Substitutions in a minibinder against a Klebsiella pneumoniae PRTase-CE domain protein

The target is a PRTase-CE domain-containing protein from Klebsiella pneumoniae.

Target sequence: MHDTSFLDVQLDGKSQSDMLEILNNSCLNTHNFPININNYTKNRFVYQDDVVFTGDRVCRDLEEWIIHSAPHQCSLLIASLYTHTSALYNIEKNLIQTINISGKSISLSLVCFGKIYENKFIMRNQSDVFWPKEENVNIPNNLDPIRFISTAPQGQAPGRTGFAASYVFENGNDRDRFEKILCEKGFYKISLCNNPAASMKPLGYKTYRGLGFGGTIFTYRNCPNNTPLVFWWGNPNMEDWNPLSKWYPLMMRKTY

Starting binder sequence: MSESEVDLASFFKEYFQELIEKPLVVTPKEQFEYVDLMHRWQDEGDEDAKKRFFELWDEINSRR

The predicted pose of the binder on its target:
């Protein structure tokens, strides 16, 4: 710990700063000393976050740091509470490439408390993201169905066609029912918009076609817009004429 | 053990385990209960579900 510095380098958002405050308080209470933050006299660096979805932000922040700020010889640990498995692969490949280009000697390690398997093709018999059965996907008539069908060359049904197991979900029948409800309510919210963004999907924002990212894990500090709209899209303070006024989101998003 | 030999990966696994035990996250079980109660309340008119929904909603938001 004394030769370690934590990084506060996120270009957007506050999740890293907020996690650092929690970690510092825990370290003070347990060990009676503070953590080092952005101290480049140290040899070991830690990038921390609560939930890593695509890994794109981690890559952007750390590529910038590796090239412009990192010592020529050090170690870098990426630590998260939850990480999507595709993000782990993406981060490792991109950062190893950036380290090689930089000519620096940086030892890269990744650790997380839990992995979230994003497998919408059921190739590993596990999907830890919300993804309803195809027979439970009912696209409203006033919405163009092509927005919600995959644009992959092979084409994909909007819903899953196989079974889905998950260590995050314990009951398959309840999962199917919840995913159906989440999808229906998400479509309803989109159908109320005059000109909804192309990335707005019933199961959360996503740039590609499909039903959305379907994020299943979030913290009380961070409700990302790539979780189902049901959890965050609504405002009970809206006027009664607005149908969204009837919706109590589980967690309203903070717009810092 | 010397501070230069501290296994940071093990340290972070212990630290994150503590944060999970202090309900930092909204669990899938809580998410499922929220959806079920909301649907029963708003779509089926179940007033007992409404009461339980606001109890759950208040509990979750008290953690923020």
């Amino acid at each position: 710990m004394h030769d370690t510095s934590f990084l506060d380098v996120q270009l957007d958002g506050k999740s890293q700063s907020d996690m650092l405050e929690i970690l510092n308080n825990s370290c003070l209470n347990t060990h009676n000393f503070p953590i080092n933050i952005n101290n480049y006299t140290k040899n070991r660096f830690v990038y921390q976050d609560d939930v890593v979805f695509t890994g794109d932000r981690v890559c952007r922040d750390l590529e910038e740091w590796i090239i412009h700020s990192a010592p020529h010889q050090c170690s870098l640990l990426i630590a998260s509470l939850y990480t999507h498995t595709s993000a782990l692969y993406n981060i490792e490949k991109n950062l190893i490439q950036t380290i090689n280009i930089s000519g620096k000697s940086i030892s890269l390690s990744l650790v997380c408390f839990g992995k979230i398997y994003e497998n919408k093709f059921i190739m590993r018999n596990q999907s830890d993201v919300f993804w309803p059965k195809e027979e439970n996907v009912n696209i409203p008539n006033n919405l163009d169905p092509i927005r919600f069908i995959s644009t992959a060359p092979q084409g994909q049904a909007p819903g899953r066609t196989g079974f889905a197991a998950s260590y995050v979900f314990e009951n398959g029948n309840d999962r199917d029912r919840f995913e159906k409800i989440l999808c229906e309510k998400g479509f309803y919210k989109i159908s109320l918009c005059n000109n909804p963004a192309a990335s707005m999907k019933p199961l959360g924002y996503k740039t590609y076609r499909g039903l959305g990212f379907g994020g299943t894990i979030f913290t009380y500090r961070n409700c990302p817009n790539n979780t189902p709209l049901v959890f965050w899209w609504g405002n009970p303070n809206m006027e009664d004429w607005n149908p969204l006024s009837k919706w109590y989101p589980l967690m309203m998003r903070k717009t810092y | 053990m010397s501070e230069s030999e501290v296994d940071l990966a093990s340290f972070f696994k212990e630290y994150f385990q503590e944060l999970i035990e202090k309900p930092l996250v909204v669990t899938p079980k809580e998410q499922f209960e929220y959806v079920d109660l909301m649907h029963r309340w708003q779509d089926e008119g179940d007033e007992d579900a409404k009461k339980r929904f606001f109890e759950l909603w208040d509990e979750i938001n008290s953690r923020r």

All structures and outcomes described here are computed predictions, not laboratory measurements.

The first mutant changes binder Phe54 to Ala and Trp57 to Lys, and is predicted to bind more loosely than the starting design, which remains the reference. Both original rings, on helix 3, rest against target Tyr248, and Trp57 also hydrogen-bonds to the backbone of target Pro249. Neither replacement can be placed reliably, so lost packing is only a possible explanation.

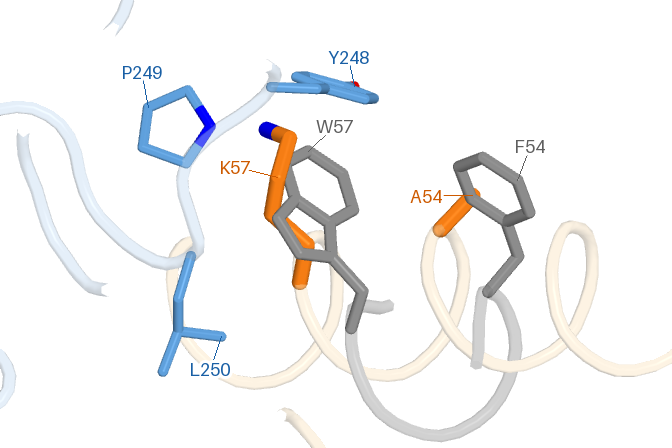
Binder Phe54 to Ala and Trp57 to Lys, with old side chains in gray, new ones in orange, and target Tyr248, Pro249 and Leu250 in blue. Each close-up shows one of several predicted models, with close polar atoms joined by dashes; a bond that most other predictions lack is treated as absent in the text.

For Phe12 to Met, Leu24 to Tyr and Trp57 to Asn together, the predicted consequence is a gain in binding. On helix 1, Met12 trades contact with target Leu23 for Gln48. In the following loop, Tyr24 keeps the backbone hydrogen bond to target Tyr220, while reaching target Leu81 and hydrogen-bonding to Asp50. Asn57 preserves the tryptophan's contacts. The tyrosine's added interactions may explain the gain, but no substitution is tested alone. All three enter the reference.

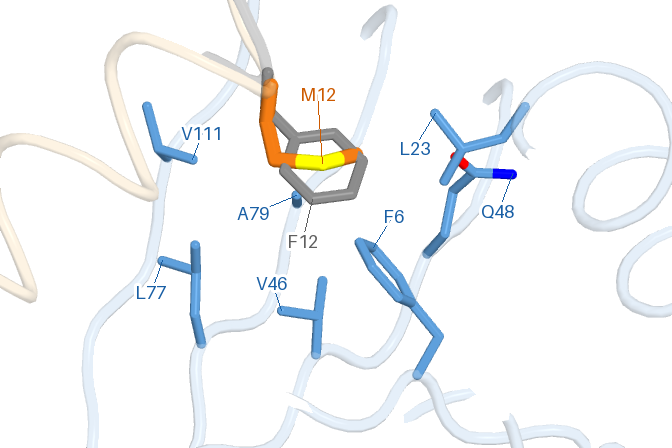
Binder Phe12 to Met among target Phe6, Leu23, Val46, Gln48 and Ala79.

After Tyr34 to Trp, on helix 2, the modelled interface is plausibly more stable. The tyrosine's hydrogen bonds to the backbone of target Tyr248 and Leu250 disappear, but the larger indole adds target Val230 to existing contacts with Phe231, Pro249 and Leu250. Nonpolar coverage appears to matter more here than the hydroxyl. This mutant becomes the reference.

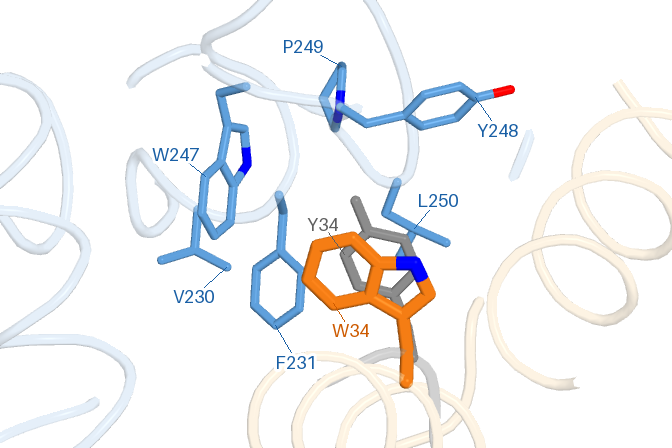
Binder Tyr34 to Trp beside target Val230, Phe231, Pro249 and Leu250.

Asn57 to His can be regarded as neutral for predicted binding. Histidine retains the contact with target Tyr248 and the bond to the Pro249 backbone, and additionally touches Leu250. Either polar side chain seems adequate, and the reference keeps Asn57.

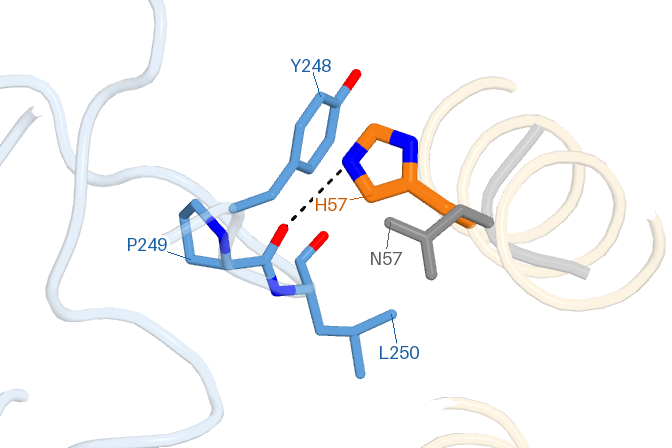
Binder Asn57 to His beside target Tyr248, Pro249 and Leu250.

With Gln17 to Val and Pro23 to Gly, predicted affinity appears higher than that of the reference. Valine, on helix 1, meets target Phe113 as glutamine does, while loop residue 23 only grazes target Tyr220 in either form. These contacts do not explain the gain, although a nonpolar neighbor may suit Phe113, and glycine may let the loop settle, since binder Tyr24 now lies against Tyr220. Both substitutions are carried forward.

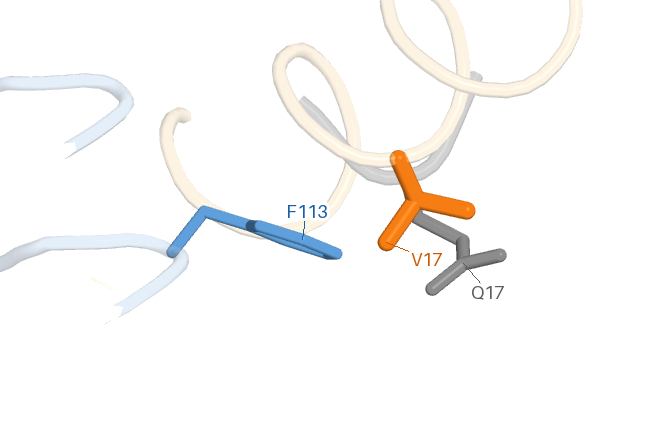
Binder Gln17 to Val next to target Phe113.

The sequence containing Trp34 to Glu is predicted to bind more loosely. Of the indole's target partners, Val230, Phe231, Pro249 and Leu250, only Leu250 remains. A shorter, charged side chain probably covers this hydrophobic patch poorly and is costly to remove from water. The reference retains Trp34.

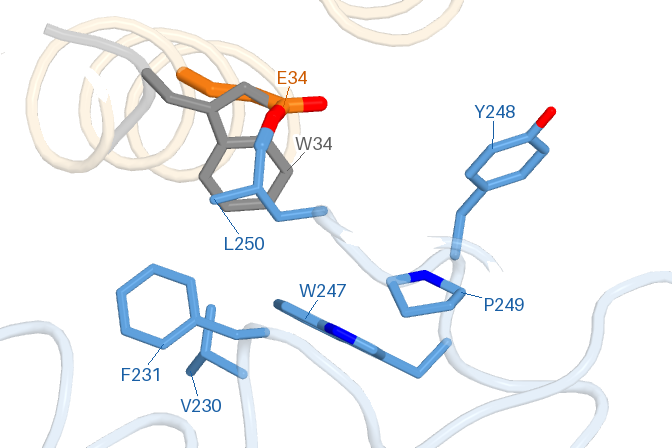
Binder Trp34 to Glu with target Val230, Phe231, Pro249 and Leu250.

Combining Met12 to Phe, Tyr15 to Arg and Arg64 to Lys makes essentially no difference to predicted binding. Phe12 adds contact with target Leu77. Arg15 hydrogen-bonds to target Ser26 but gives up target Ile22 and the bond to the Leu23 backbone, while the terminal Lys64 largely releases target Tyr220. Gains and losses may cancel, and the reference stands.

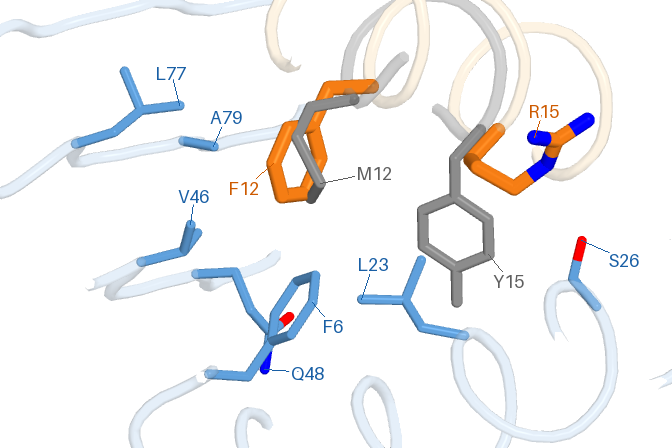
Binder Met12 to Phe and Tyr15 to Arg with target Phe6, Leu23, Ser26 and Leu77.

Following Trp34 to Tyr and Asn61 to His, the computed interface is plausibly less stable. Tyr34 recovers its hydrogen bonds to the target backbone but loses target Val230. On helix 3, His61 keeps the bond to the backbone of target Leu250 and adds contact with Met251. The earlier isolated comparison of tyrosine and tryptophan suggests that position 34 is responsible. Neither substitution is kept.

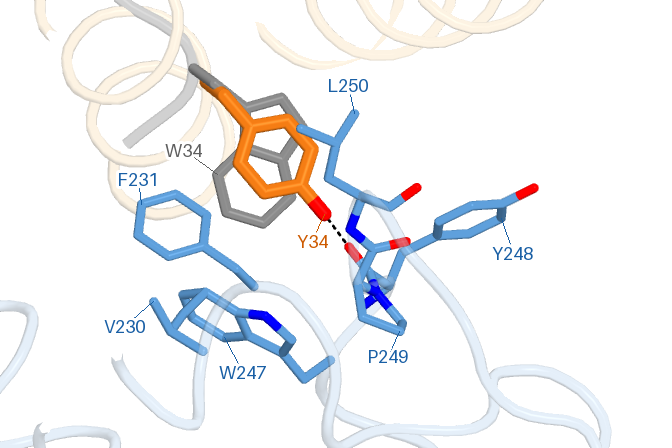
Binder Trp34 to Tyr near target Val230, Phe231, Tyr248 and Leu250.

Glu5 to Lys with His39 to Tyr amounts to a neutral change in predicted binding. Near the binder's amino terminus, Glu5 touches target Ser75 and hydrogen-bonds to Ser107, whereas lysine finds no lasting partner. On helix 2, Tyr39 keeps target Ile181 and extends to Lys185. The effects may be small or offsetting, and the reference is unchanged.

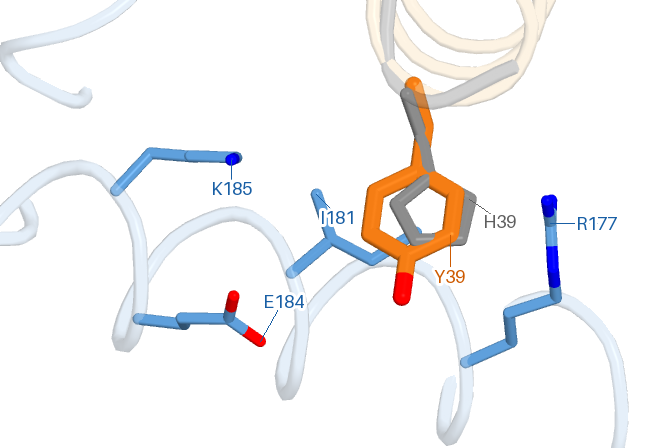
Binder His39 to Tyr alongside target Arg177, Ile181, Glu184 and Lys185.

For the mutant carrying Tyr24 to Asp, Val35 to Phe and Met38 to Asp, predicted affinity appears far lower. Asp24 keeps the backbone bond and forms a salt bridge with target Arg221, but loses the ring's packing and brings negative charge close to target Asp50. On helix 2, the bulkier Phe35 exchanges target Phe231 for Lys185, Val230 and Trp247, while Asp38 loses methionine's contact with Lys185. Repulsion and disturbed packing may both contribute, and none of the three is retained.

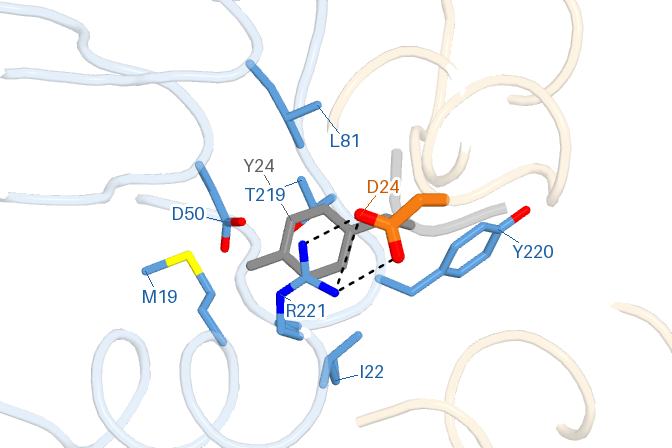
Binder Tyr24 to Asp among target Asp50, Leu81, Tyr220 and Arg221.

The sequence containing Ala9 to Leu, Phe32 to Arg and Asp43 to Glu is predicted to bind about as tightly as the reference, which stays in place. On helix 1, Leu9 gains target Leu77. On helix 2, Arg32 still lies against target Phe178 and pairs with Glu170, and Glu43 preserves the salt bridge to target Lys185. The added ion pair may bring little, or be offset by contacts lost at binder Ser4, Glu5 and Met12.

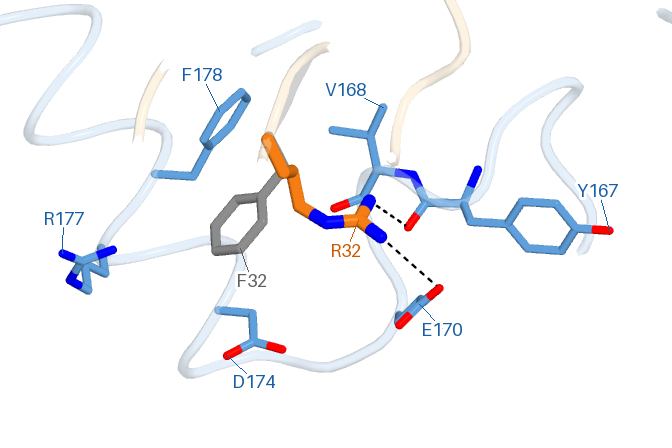
Binder Phe32 to Arg near target Glu170, Arg177 and Phe178.

The computed consequence of Trp34 to Ile is a loss of binding. Isoleucine, like glutamate, reaches only target Leu250. Hydrophobicity alone therefore seems insufficient, and the site probably needs the breadth of the indole. Trp34 stays in the reference.

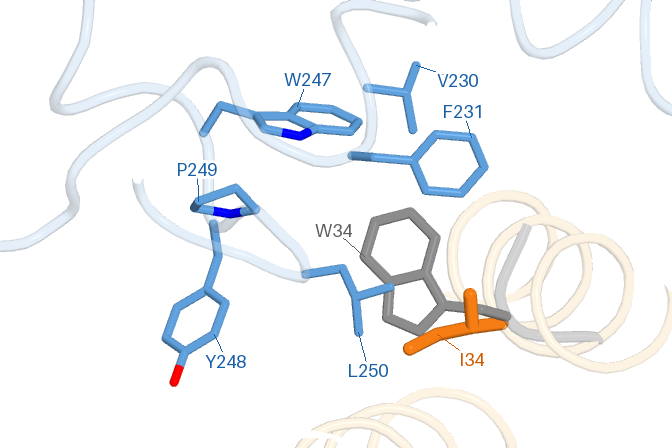
Binder Trp34 to Ile with target Val230, Phe231, Pro249 and Leu250.

After Leu19 to Val and Gln42 to Ile, the modelled interface is plausibly as stable as before. On helix 1, Leu19 only brushes target Met19 and Ile22, whereas valine touches target Leu81. On helix 2, Ile42 meets target Trp247 just as glutamine does, with no evident reward for its greater hydrophobicity. Neither is carried forward.

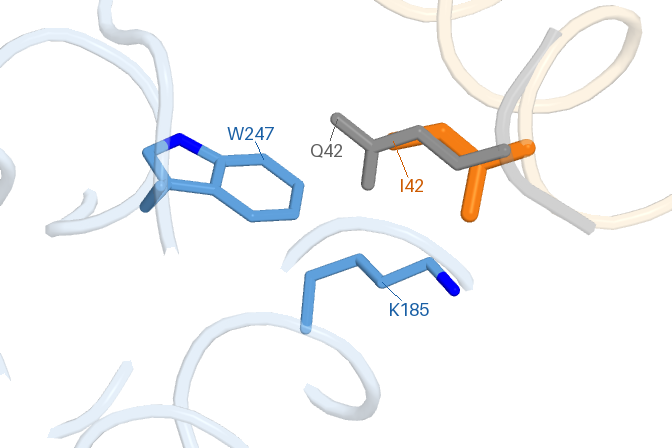
Binder Gln42 to Ile beside target Lys185 and Trp247.

Val17 to Trp with Asn57 to Tyr represents a downgrade in predicted binding. Despite its size, Trp17 still contacts only target Phe113. Tyr57 gains target Tyr248 but loses the bond to the Pro249 backbone, which tryptophan, asparagine and histidine all make. That loss may matter, as may helix 1 contacts lost with target Ser75 and Val46. The reference is retained.

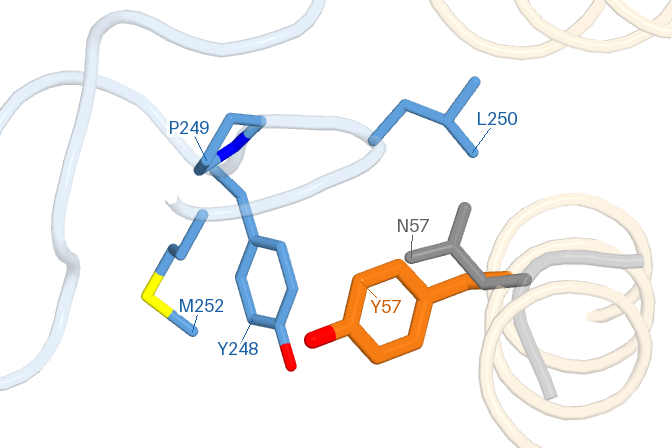
Binder Asn57 to Tyr near target Tyr248, Pro249, Leu250 and Met252.

With Glu5 to Pro, Gln31 to Met and Gln42 to Phe, predicted affinity seems about the same. Pro5 makes only glancing contact with target Arg44, and Phe42 stays against target Trp247. On helix 2, Met31 replaces a hydrogen bond to the backbone of target Thr216 with packing against Thr216 and Phe130, possibly an even exchange in these aromatic surroundings. The reference does not change.

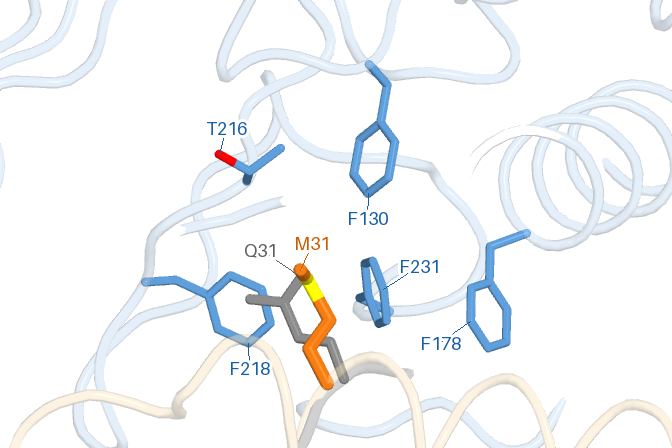
Binder Gln31 to Met among target Phe130, Thr216, Phe218 and Phe231.

The best design overall carries Phe12 to Met, Gln17 to Val, Pro23 to Gly, Leu24 to Tyr, Tyr34 to Trp and Trp57 to Asn. Its interface is confidently modelled, and its predicted binding is far better than that of the starting design.

Final binder sequence: MSESEVDLASFMKEYFVELIEKGYVVTPKEQFEWVDLMHRWQDEGDEDAKKRFFELNDEINSRR

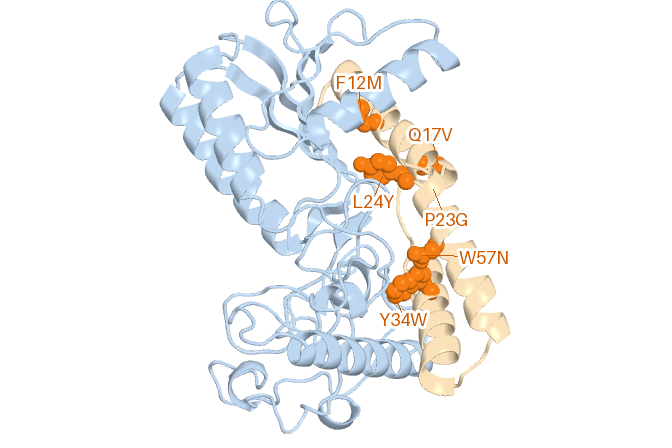
The final complex, with the target in pale blue, the binder in pale orange and side chains that differ from the start as orange spheres.

Against this target, the predictions most clearly favor tryptophan at binder position 34, spanning target Val230, Phe231, Pro249 and Leu250. Combined substitutions also support tyrosine at binder position 24, hydrogen-bonded to target Asp50, the pairing of binder Val17 and Gly23, and a residue at 57 able to bond to the backbone of target Pro249. Binder Phe16 and Ile20 against target Leu81 and Phe113, the loop's backbone bonds to target Phe218 and Tyr220, and salt bridges to target Arg177 and Lys185 also carry the modelled interface, although no mutant tests their removal.

Binder positions 5, 12, 31 and 42 appear tolerant, at least in combination. The predictions disfavor tyrosine, isoleucine or glutamate at 34, alanine at 54 with lysine at 57, and tryptophan at 17 with tyrosine at 57. They weigh most heavily against aspartates at 24 and 38 combined with a bulky ring at 35.